Editing an antibody against a Streptomyces helicase associated domain protein

The target was a helicase associated domain protein from Streptomyces, possibly a single domain of it: MQLLELFLHRHGRAPTARETLRVDGDTVQIGAWLAKARTKHRADGLPDEHASLVAALFDGDWTNDTAQPVALV

The starting antibody Fv, numbered sequentially along each chain, was: VH: QVQLQQPGAELVKPGASVKLSCKASGYTFTKYIMNWVKQRPGQGLEWIGNIFVLSGSTNYNEKFKRKATLTVDTSSSTAYMQLSSLTSDDSAVYYCVRSEVPSAALRYWGQGTLVTVSA VL: DIVMTQAAPSVSVTPGESVSISCRSSKSVVESGDLTLLYWFLQRPGQSPQLLIYRASDRASGVPDRFSGSGSGTAFTLRISRVEAEDVGVYYCLQGVELSQTFGAGTKLELK

In silico complex, binder last:
């Protein structure tokens, strides 16, 4: 969640599935993580607590590929 | 307009702690990252750490991880940095700096607080 | 951590002429989407630092076009054309690609 928040501030948009972040020299698959979280949520398989944390970062429906971060709006 | 208000100076004793404030106005406090930067007299800039105001998540420069603690009070739109176990090496100007979106650039700087650690 | 090196501690320039300030990083400062997280700042005497350049080459709002940034990967240059007295101060580069951000040591611009 913190790394998704970082991506949103740097780019002003959600990561695509292939996009990554660097953390202390390591590559983190943040785009793949978000794509999996969206798939789990659509299938009602994401715990409500996790869904709420991710949703707080977006303006509107965070499961849409075009969802904008709250920091941008 | 974005403003970050910091006290001008703090005089503190060695071994004590100090809590520096940064009051934000002119924007939605929770939407942005707050950073802190140290500058000793006549010296360069050091990034201390930041706090994602929305989540409360923090990142620290390893050099400052046991020296500085970053917090926020969203009800007063105020960011804080506590410096512990003060020594003369902690005498410096400390800036709060709000990042911009989408660049994450360190765009808006407070005027800085001069901390003087003196017996 | 990424080490940011500004090899010249100072540069001197005749007013009206141009100067370049260099910054090198120990690792790439490029992230996903070809985002270069390299910034330049000016700190004038007695003032807070001012953002000049972000994303290696984009000027911040209100910064004159005689300031320009260039470079890629690990090597970056700030160029100042038609230098004026108000440009005197210390210039810092910053990397923001890691969680822990790092400034260069600064390059002081002086007038001849």
């Amino acid at each position: 969640m913190q790394l998704l928040e970082l991506f949103l501030h740097r780019h002003g948009r959600a990561p695509t599935a292939r996009e990554t972040l660097r953390v202390d020299g390591d590559t983190v698959q943040i785009g793949a993580w978000l794509a999996k979280a969206r798939t789990k949520h659509r299938a009602d398989g994401l715990p409500d607590e996790h869904a709420s944390l991710v949703a707080a970062l977006f303006d509107g429906d965070w499961t849409n590929d075009t969802a904008q971060p709250v920091a941008l709006v | 307009q974005v403003q970050l208000q910091q006290p001008g100076a703090e005089l503190v004793k060695p071994g004590a702690s100090v809590k520096l404030s940064c009051k934000a106005s002119g924007y939605t406090f929770t939407k942005y990252i707050m950073n802190w930067v140290k500058q000793r007299p006549g010296q360069g800039l050091e990034w201390i750490g930041n706090i994602f105001v929305l989540s409360g998540s923090t990142n620290y420069n390893e050099k400052f991880k046991r020296k500085a603690t970053l917090t926020v009070d969203t009800s007063s739109s105020t960011a804080y940095m506590q410096l512990s176990s003060l020594t003369s090496d902690d005498s410096a100007v400390y800036y709060c700096v709000r990042s911009e979106v989408p660049s994450a650039a360190l765009r808006y700087w407070g005027q800085g607080t001069l901390v003087t650690v003196s017996a | 951590d990424i080490v940011m090196t500004q090899a010249a501690p100072s540069v001197s320039v005749t007013p009206g002429e141009s100067v370049s300030i260099s910054c090198r990083s120990s690792k790439s400062v490029v992230e996903s989407g070809d985002l270069t997280l390299l910034y330049w700042f000016l700190q004038r005497p007695g003032q807070s630092p001012q953002l000049l350049i972000y994303r290696a080459s984009d000027r911040a709002s209100g910064v004159p076009d005689r300031f320009s940034g260039s470079g890629s990967g690990t090597a970056f240059t700030l160029r100042i054309s038609r230098v004026e007295a108000e440009d005197v101060g210390v210039y810092y580069c910053l990397q923001g690609v890691e969680l822990s951000q790092t400034f260069g040591a600064g390059t002081k611009l002086e007038l001849k």

All structures and binding effects described here were computed, not measured.

1. Heavy-chain Tyr32His/Val101Ile was predicted to improve binding. In CDR-H3, the longer Ile101 kept valine's contacts with target His9, Ala71 and Leu72 and also reached Gly12 and Pro69. In CDR-H1, His32 settled against target Ala71, which tyrosine had only grazed. Closer packing probably outweighed the loss of light-chain Glu98's salt bridge to target Arg22, though neither edit was tested alone. This variant became the baseline.

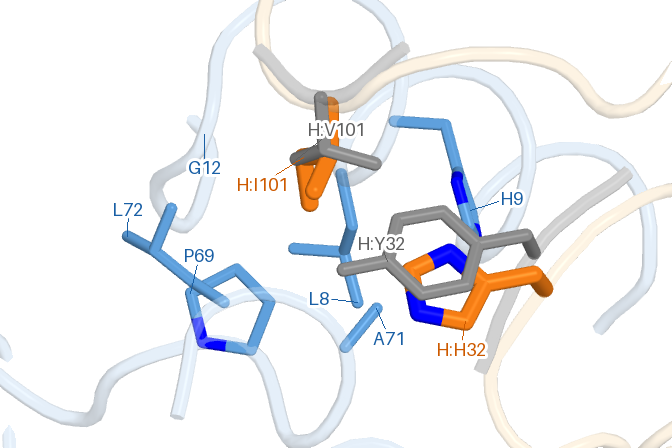
Heavy-chain Val101Ile and Tyr32His (old side chains gray, new ones orange) near target His9, Gly12, Pro69, Ala71 and Leu72 (blue). These views use one predicted model apiece and draw its polar contacts as dashes; the discussion ignores those that don't recur across predictions.

2. With heavy-chain Pro102Arg and light-chain Glu31Asp, predicted affinity decreased. The shorter Asp31, in CDR-L1, kept the salt bridge to target Arg10 but no longer reached Leu21 or His11. Arg102 made a backbone hydrogen bond to target His9, while heavy-chain Ala104 lost its own and Ile101 slipped off target Gly12 and Pro69. Both edits were dropped.

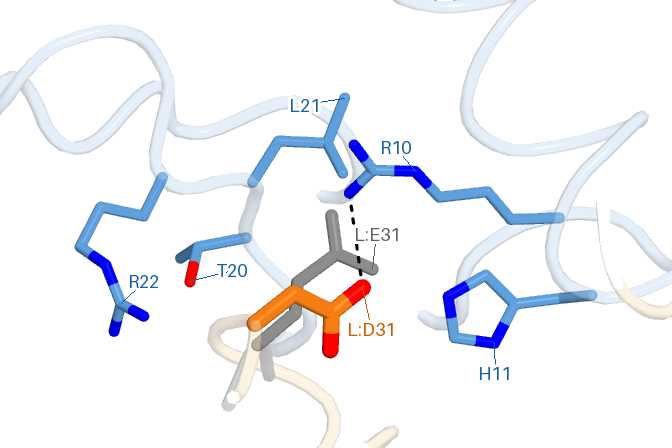
Light-chain Glu31Asp near target Arg10, His11 and Leu21.

3. Heavy-chain Leu54Ile/Ser57Asp, both in CDR-H2, was predicted to weaken binding greatly. Leucine had rested on target Ala56 and Leu57, whereas isoleucine touched only Leu57. Asp57 still met target Gln2, but heavy-chain Ile101 lost target Gly12 and Pro69. The light chain gained hydrogen bonds, so the contacts only partly explained the drop, and the baseline stayed.

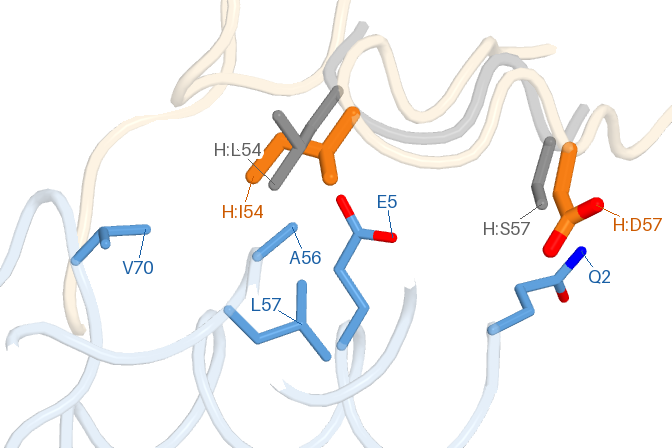
Heavy-chain Leu54Ile and Ser57Asp near target Gln2, Ala56 and Leu57.

4. Heavy-chain Phe52Glu/Leu54Val/Ile101Pro with light-chain Val30Ile gave much weaker predicted binding. Glu52 gave up phenylalanine's contact with target Leu6 and put a negative charge beside target Glu5, which lost its hydrogen bond from heavy-chain Ser55. Val54 and Pro101 each covered less of the target. Repulsion and thinner packing likely outweighed Ile30's new backbone bond to target Arg22. The edits were discarded.

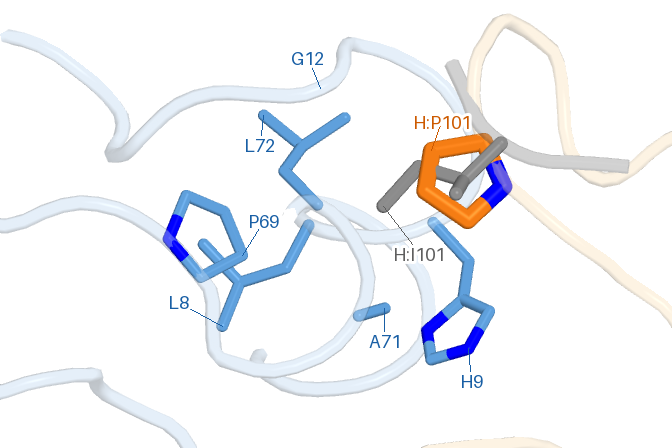
Heavy-chain Ile101Pro near target His9, Gly12, Pro69, Ala71 and Leu72.

5. Heavy-chain Lys31Ile/Ile33Gln with light-chain Val97Gln/Glu98Trp was predicted to destabilize the complex substantially. Ile31 and Gln33 formed hydrogen bonds with target His9, Gln97 bonded to the backbone of target Arg22, and Trp98 lay against target Asp24 and Gly25. However, heavy-chain positions 31 and 101 both lost target Ala71, and Ile101 also left Gly12 and Pro69. The new bonds apparently could not replace that packing, and the baseline held.

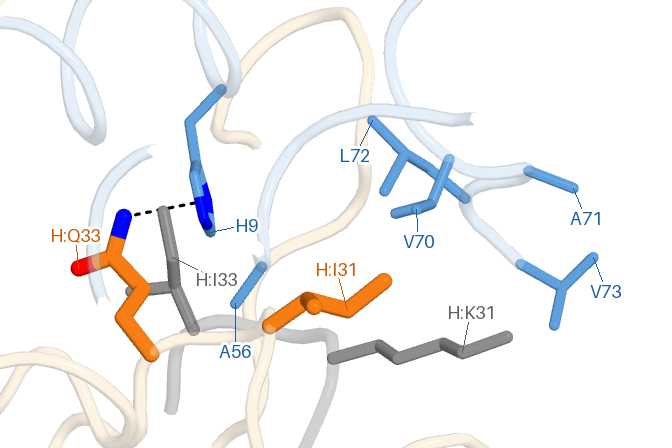
Heavy-chain Lys31Ile and Ile33Gln near target His9, Val70 and Ala71.

6. Heavy-chain Phe52Tyr with light-chain Leu37Ala was predicted to impair binding. Tyr52 stayed against target Glu5 and Leu6 but lost Gln2, and its hydroxyl gained no hydrogen bond. Leu37 had supported target Arg10, which alanine could hardly reach. Arginine has a long nonpolar stem, and uncovering it may have been costly. Neither edit was kept.

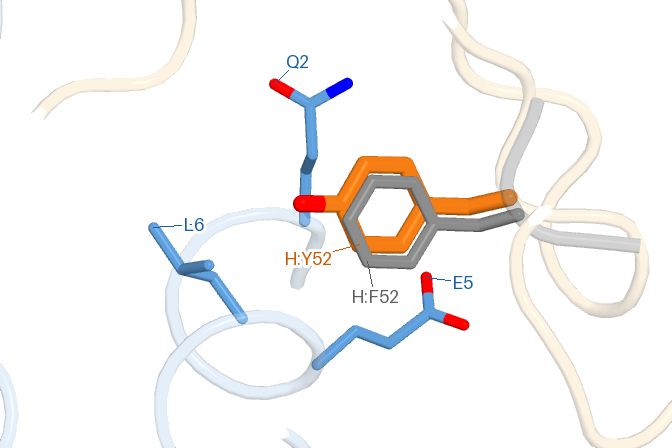
Heavy-chain Phe52Tyr near target Gln2, Glu5 and Leu6.

7. Heavy-chain Ser103Ala with light-chain Glu98Asp was predicted to strengthen binding. Serine had only brushed target His9 and Arg10, whereas Ala103 bonded to both, backbone to backbone, suggesting a better-seated CDR-H3. Asp98 remained near the like charge of target Asp24, and light-chain Glu31 gained a bond to the backbone of target Arg22. Although heavy-chain Ile101 lost target Gly12 and Pro69, this variant became the baseline.

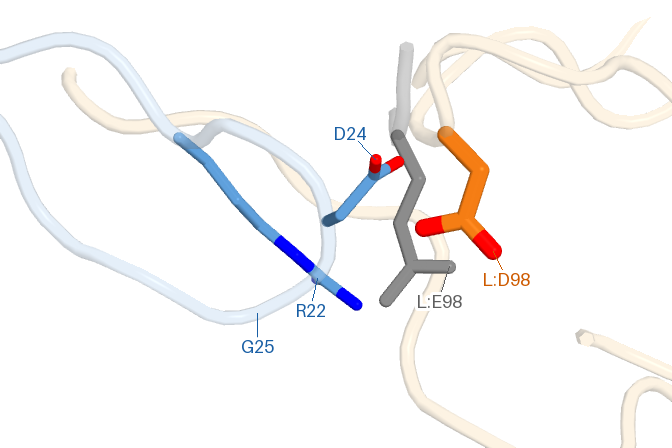
Light-chain Glu98Asp near target Arg22, Asp24 and Gly25.

8. Predicted binding was weaker with heavy-chain Leu54Met/Ser55Asp. Methionine preserved leucine's contacts with target Ala56 and Leu57. Ser55, however, had donated a hydrogen bond to target Glu5, and aspartate replaced that bond with a like charge, the likelier source of the loss. The baseline was unchanged.

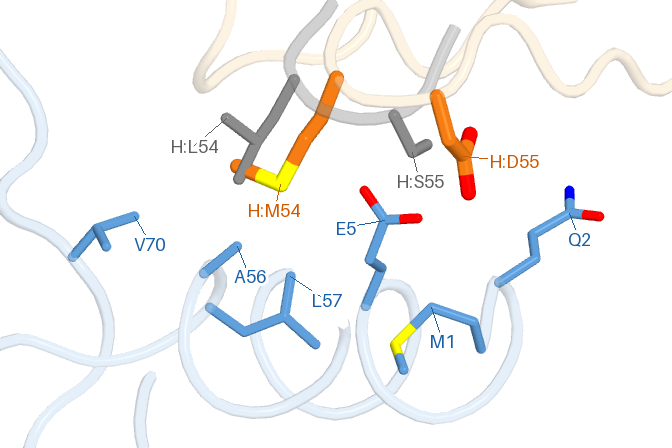
Heavy-chain Leu54Met and Ser55Asp near target Glu5, Ala56 and Leu57.

9. Heavy-chain Pro102Leu with light-chain Val29Trp/Leu37Thr/Asp98Thr sharply decreased predicted affinity. Leu37 had lain against target Arg10, while Pro102 and Val29 had only skimmed the target. The variant could not be placed reliably, so there were no new contacts to explain the result. It was set aside.

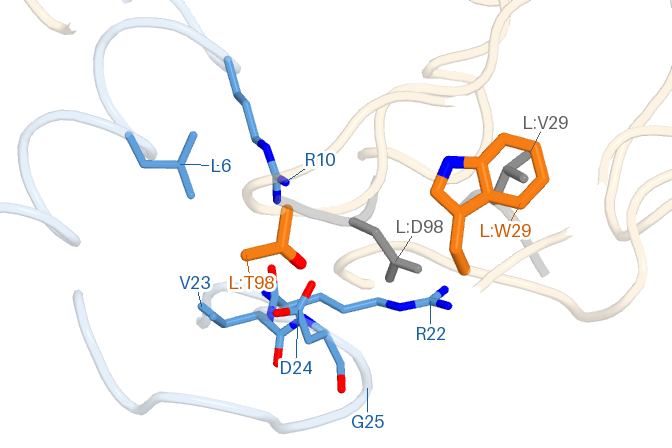
Light-chain Asp98Thr and Val29Trp, with the variant laid onto the earlier design's pose, near target Arg22 and Asp24.

10. Heavy-chain Phe52Ser/Asn59Pro/Ala103Gly with light-chain Glu31Asp was predicted to stabilize the complex. Ser52 traded the ring's packing for a hydrogen bond to target Glu5, and heavy-chain Ile33 and Ser55 closed in on that same residue. A small hydroxyl plausibly suited its carboxylate. Gly103 kept the backbone bonds, Pro59 hardly met the target, and Asp31 held target Arg10 and the Arg22 backbone. All four edits entered the baseline, including the Glu31Asp dropped in variant 2.

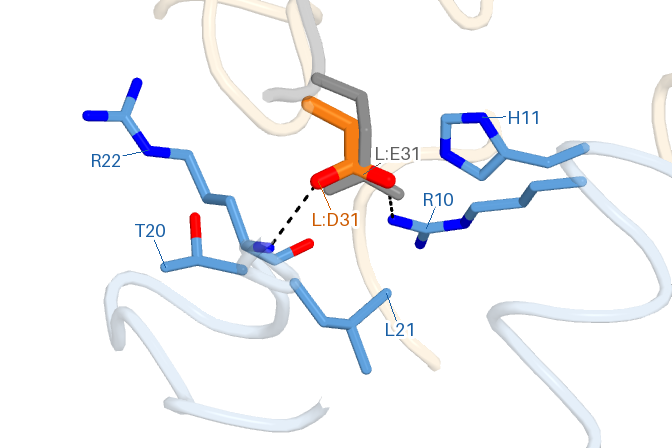
Light-chain Glu31Asp near target Arg10, Leu21 and Arg22.

11. Heavy-chain Ser52Asn/Ser55Thr with light-chain Asp31Glu/Leu99Phe was predicted to impair binding severely. These edits enlarged both serines bonded to target Glu5, the partner of target Arg10, and a leucine lying against target Gln2, Val23 and Asp24. Crowding was possible, but no dependable pose emerged to show it. The baseline stood.

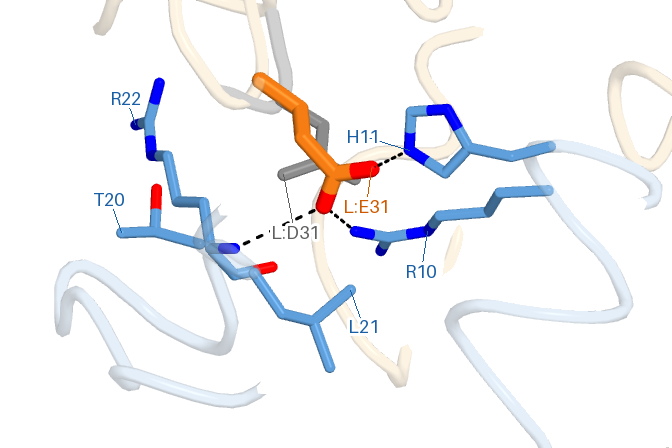
Light-chain Asp31Glu near target Arg10 and Arg22.

12. With heavy-chain Pro59Val/Glu100Asp, predicted affinity fell steeply. Neither position made more than glancing contact, before or after. Elsewhere, heavy-chain Ser55 lost target Met1 and its bond to Glu5, and heavy-chain His32 left target Ala71. The edits may have acted indirectly through loop shape, and both were dropped.

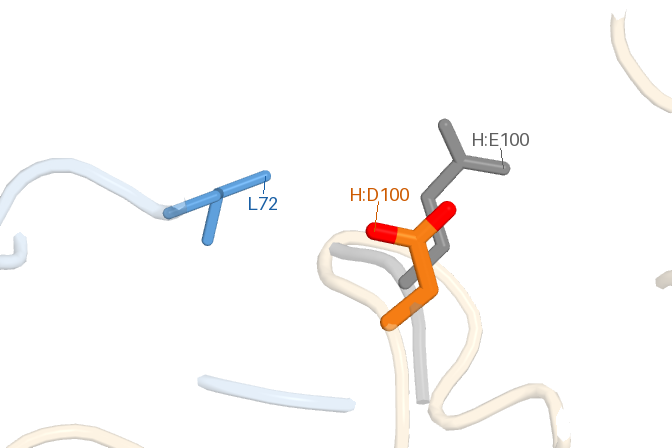
Heavy-chain Glu100Asp near target Leu72.

13. Heavy-chain His32Tyr with light-chain Asp31Glu, both reversions, was predicted to weaken binding considerably. Tyr32 exchanged target Ala71 for Leu72 and a bond to the Val73 backbone, while Glu31 added contact with target Leu21 and Arg22. Heavy-chain Ser55, though, came away from target Met1 and Glu5, which may have mattered more. The baseline remained.

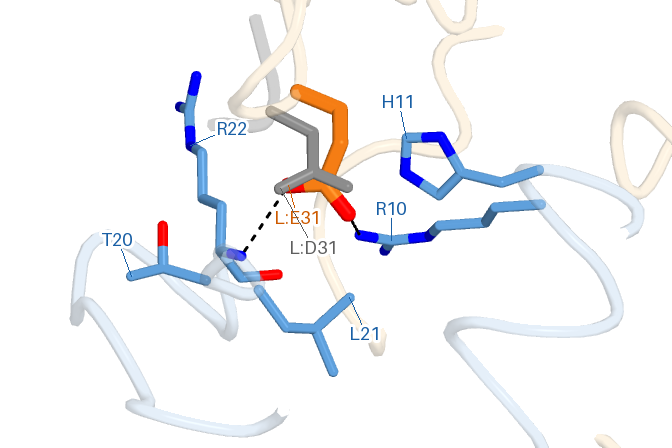
Light-chain Asp31Glu near target Arg10, Leu21 and Arg22.

14. Heavy-chain Leu54Met/Pro102Tyr with light-chain Ser32Tyr/Val97Asp gave far weaker predicted binding. The antibody adopted a different pose, with Tyr102 against target residues including Ile30 and Trp33, and Tyr32 against Ala35, Lys36 and Thr39. Position 54 lost target Leu57, and position 97 lost its backbone bond to target Arg10. The two bulky rings may not have fitted the original site. None of the edits was kept.

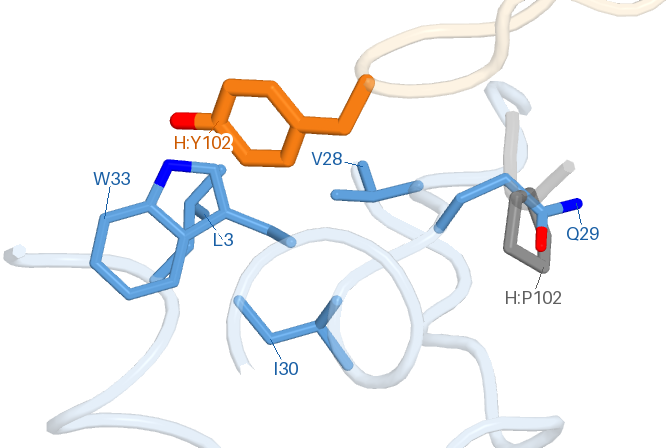
Heavy-chain Pro102Tyr, with the old binder laid onto the new pose, near target Leu3, Val28, Ile30 and Trp33.

15. Heavy-chain Leu54Ser/Ser57Gly/Ile101Thr/Ala104Leu was predicted to destabilize the complex markedly. Ser54 gained a bond to target Glu5 but abandoned Leu57, and Gly57 lacked serine's bond to target Gln2. The smaller, polar Thr101 kept only target His9 and Leu72, losing Gly12, Pro69 and Ala71, while Leu104 lost alanine's backbone bond to His9. With these losses the likely cause, the variant was discarded.

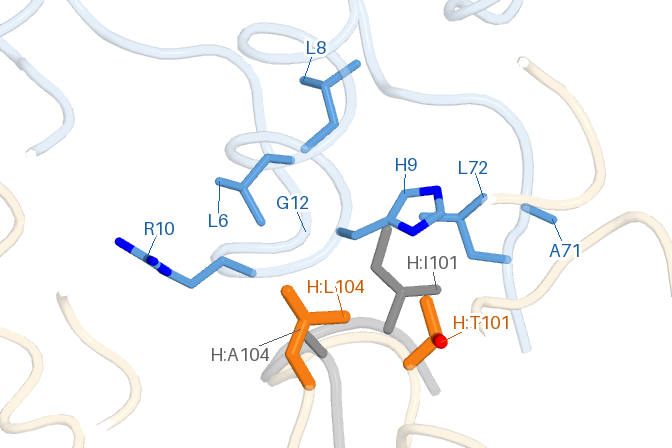
Heavy-chain Ile101Thr and Ala104Leu near target His9, Arg10, Gly12, Ala71 and Leu72.

16. Predicted affinity decreased greatly with heavy-chain Leu54Arg and light-chain Asp31Glu. Arg54 left the nonpolar target Leu57 and bonded to the Ala56 backbone. Glu31 again reached target Leu21 and Arg22, but heavy-chain Ile33 and Ser55 no longer sat snugly against target Glu5. As in variant 13, light-chain gains seemed not to offset a looser hold there, and the baseline stayed.

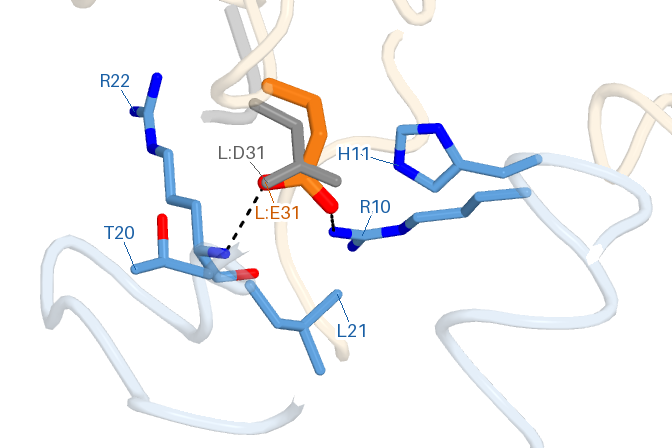
Light-chain Asp31Glu near target Arg10, Leu21 and Arg22.

17. Heavy-chain Ser55Pro with light-chain Asp31Val was predicted to impair binding heavily. Proline had no hydroxyl for target Glu5 and made no lasting contact. Valine could form neither the salt bridge to target Arg10 nor the bond to the Arg22 backbone, and light-chain Asp98 and Leu99 lost their bonds to target Asp24. Polar anchors on both chains had gone, and the edits were dropped.

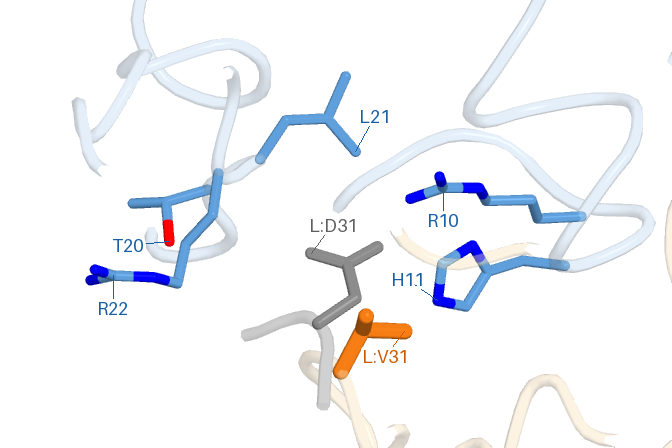
Light-chain Asp31Val near target Arg10, His11 and Arg22.

18. Heavy-chain Ile33Leu/Ser52Thr/Ala104Leu with light-chain Ser32Arg made predicted binding much weaker. Leu33 lost target Glu5, and Thr52 touched it without serine's hydrogen bond. Leu104 lost target Arg10 and the backbone bond to His9. Arg32 gained a salt bridge to target Glu19 but sat near the like-charged Arg13, probably limiting any benefit. The baseline was retained.

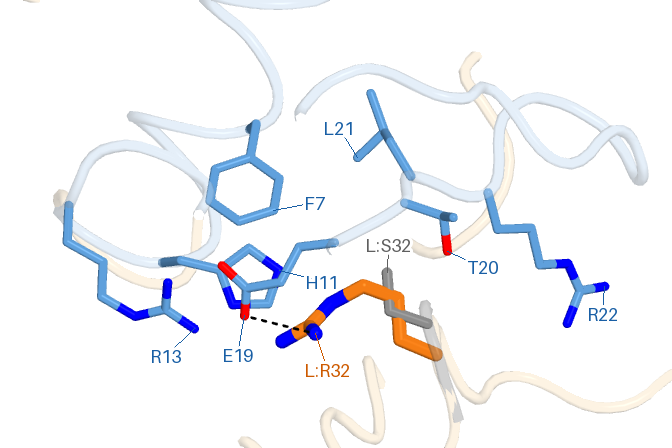
Light-chain Ser32Arg near target Arg13, Glu19 and Thr20.

Variant 10 was the best overall, with a confidently modelled interface and far stronger predicted binding than the start. It carried heavy-chain Tyr32His/Phe52Ser/Asn59Pro/Val101Ile/Ser103Gly and light-chain Glu31Asp/Glu98Asp.

Its sequence was: VH: QVQLQQPGAELVKPGASVKLSCKASGYTFTKHIMNWVKQRPGQGLEWIGNISVLSGSTPYNEKFKRKATLTVDTSSSTAYMQLSSLTSDDSAVYYCVRSEIPGAALRYWGQGTLVTVSA VL: DIVMTQAAPSVSVTPGESVSISCRSSKSVVDSGDLTLLYWFLQRPGQSPQLLIYRASDRASGVPDRFSGSGSGTAFTLRISRVEAEDVGVYYCLQGVDLSQTFGAGTKLELK

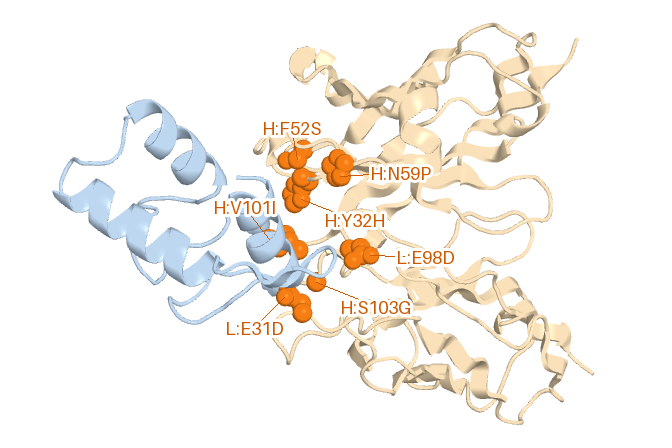
The final complex, with the target pale blue, the binder pale orange and side chains that differ from the start as orange spheres.

Since edits always came in groups, the preferences at single positions are inferences. At the target's first helix, the predictions favored small hydrogen-bond donors: heavy-chain Ser52 and Ser55 for target Glu5, and Ser57 for target Gln2. They favored a compact CDR-H3, with Gly103 and Ala104 bonding to the target backbone around His9 and Arg10. Target Arg10 was best served by an acidic light-chain residue 31, aspartate in the final setting, with Leu35 and Leu37 alongside and backbone bonds from Gly96 and Val97.

The predictions also favored close packing from heavy-chain Ile101 across target His9, Gly12, Pro69, Ala71 and Leu72, from heavy-chain His32 on target Ala71, and from heavy-chain Leu54 on target Leu57. They disfavored acidic residues beside target Glu5, extra bulk at heavy-chain positions 102 and 104, replacement of Leu54 or Ile101, and new peripheral contacts gained at the expense of the hold on target Glu5 and Arg10.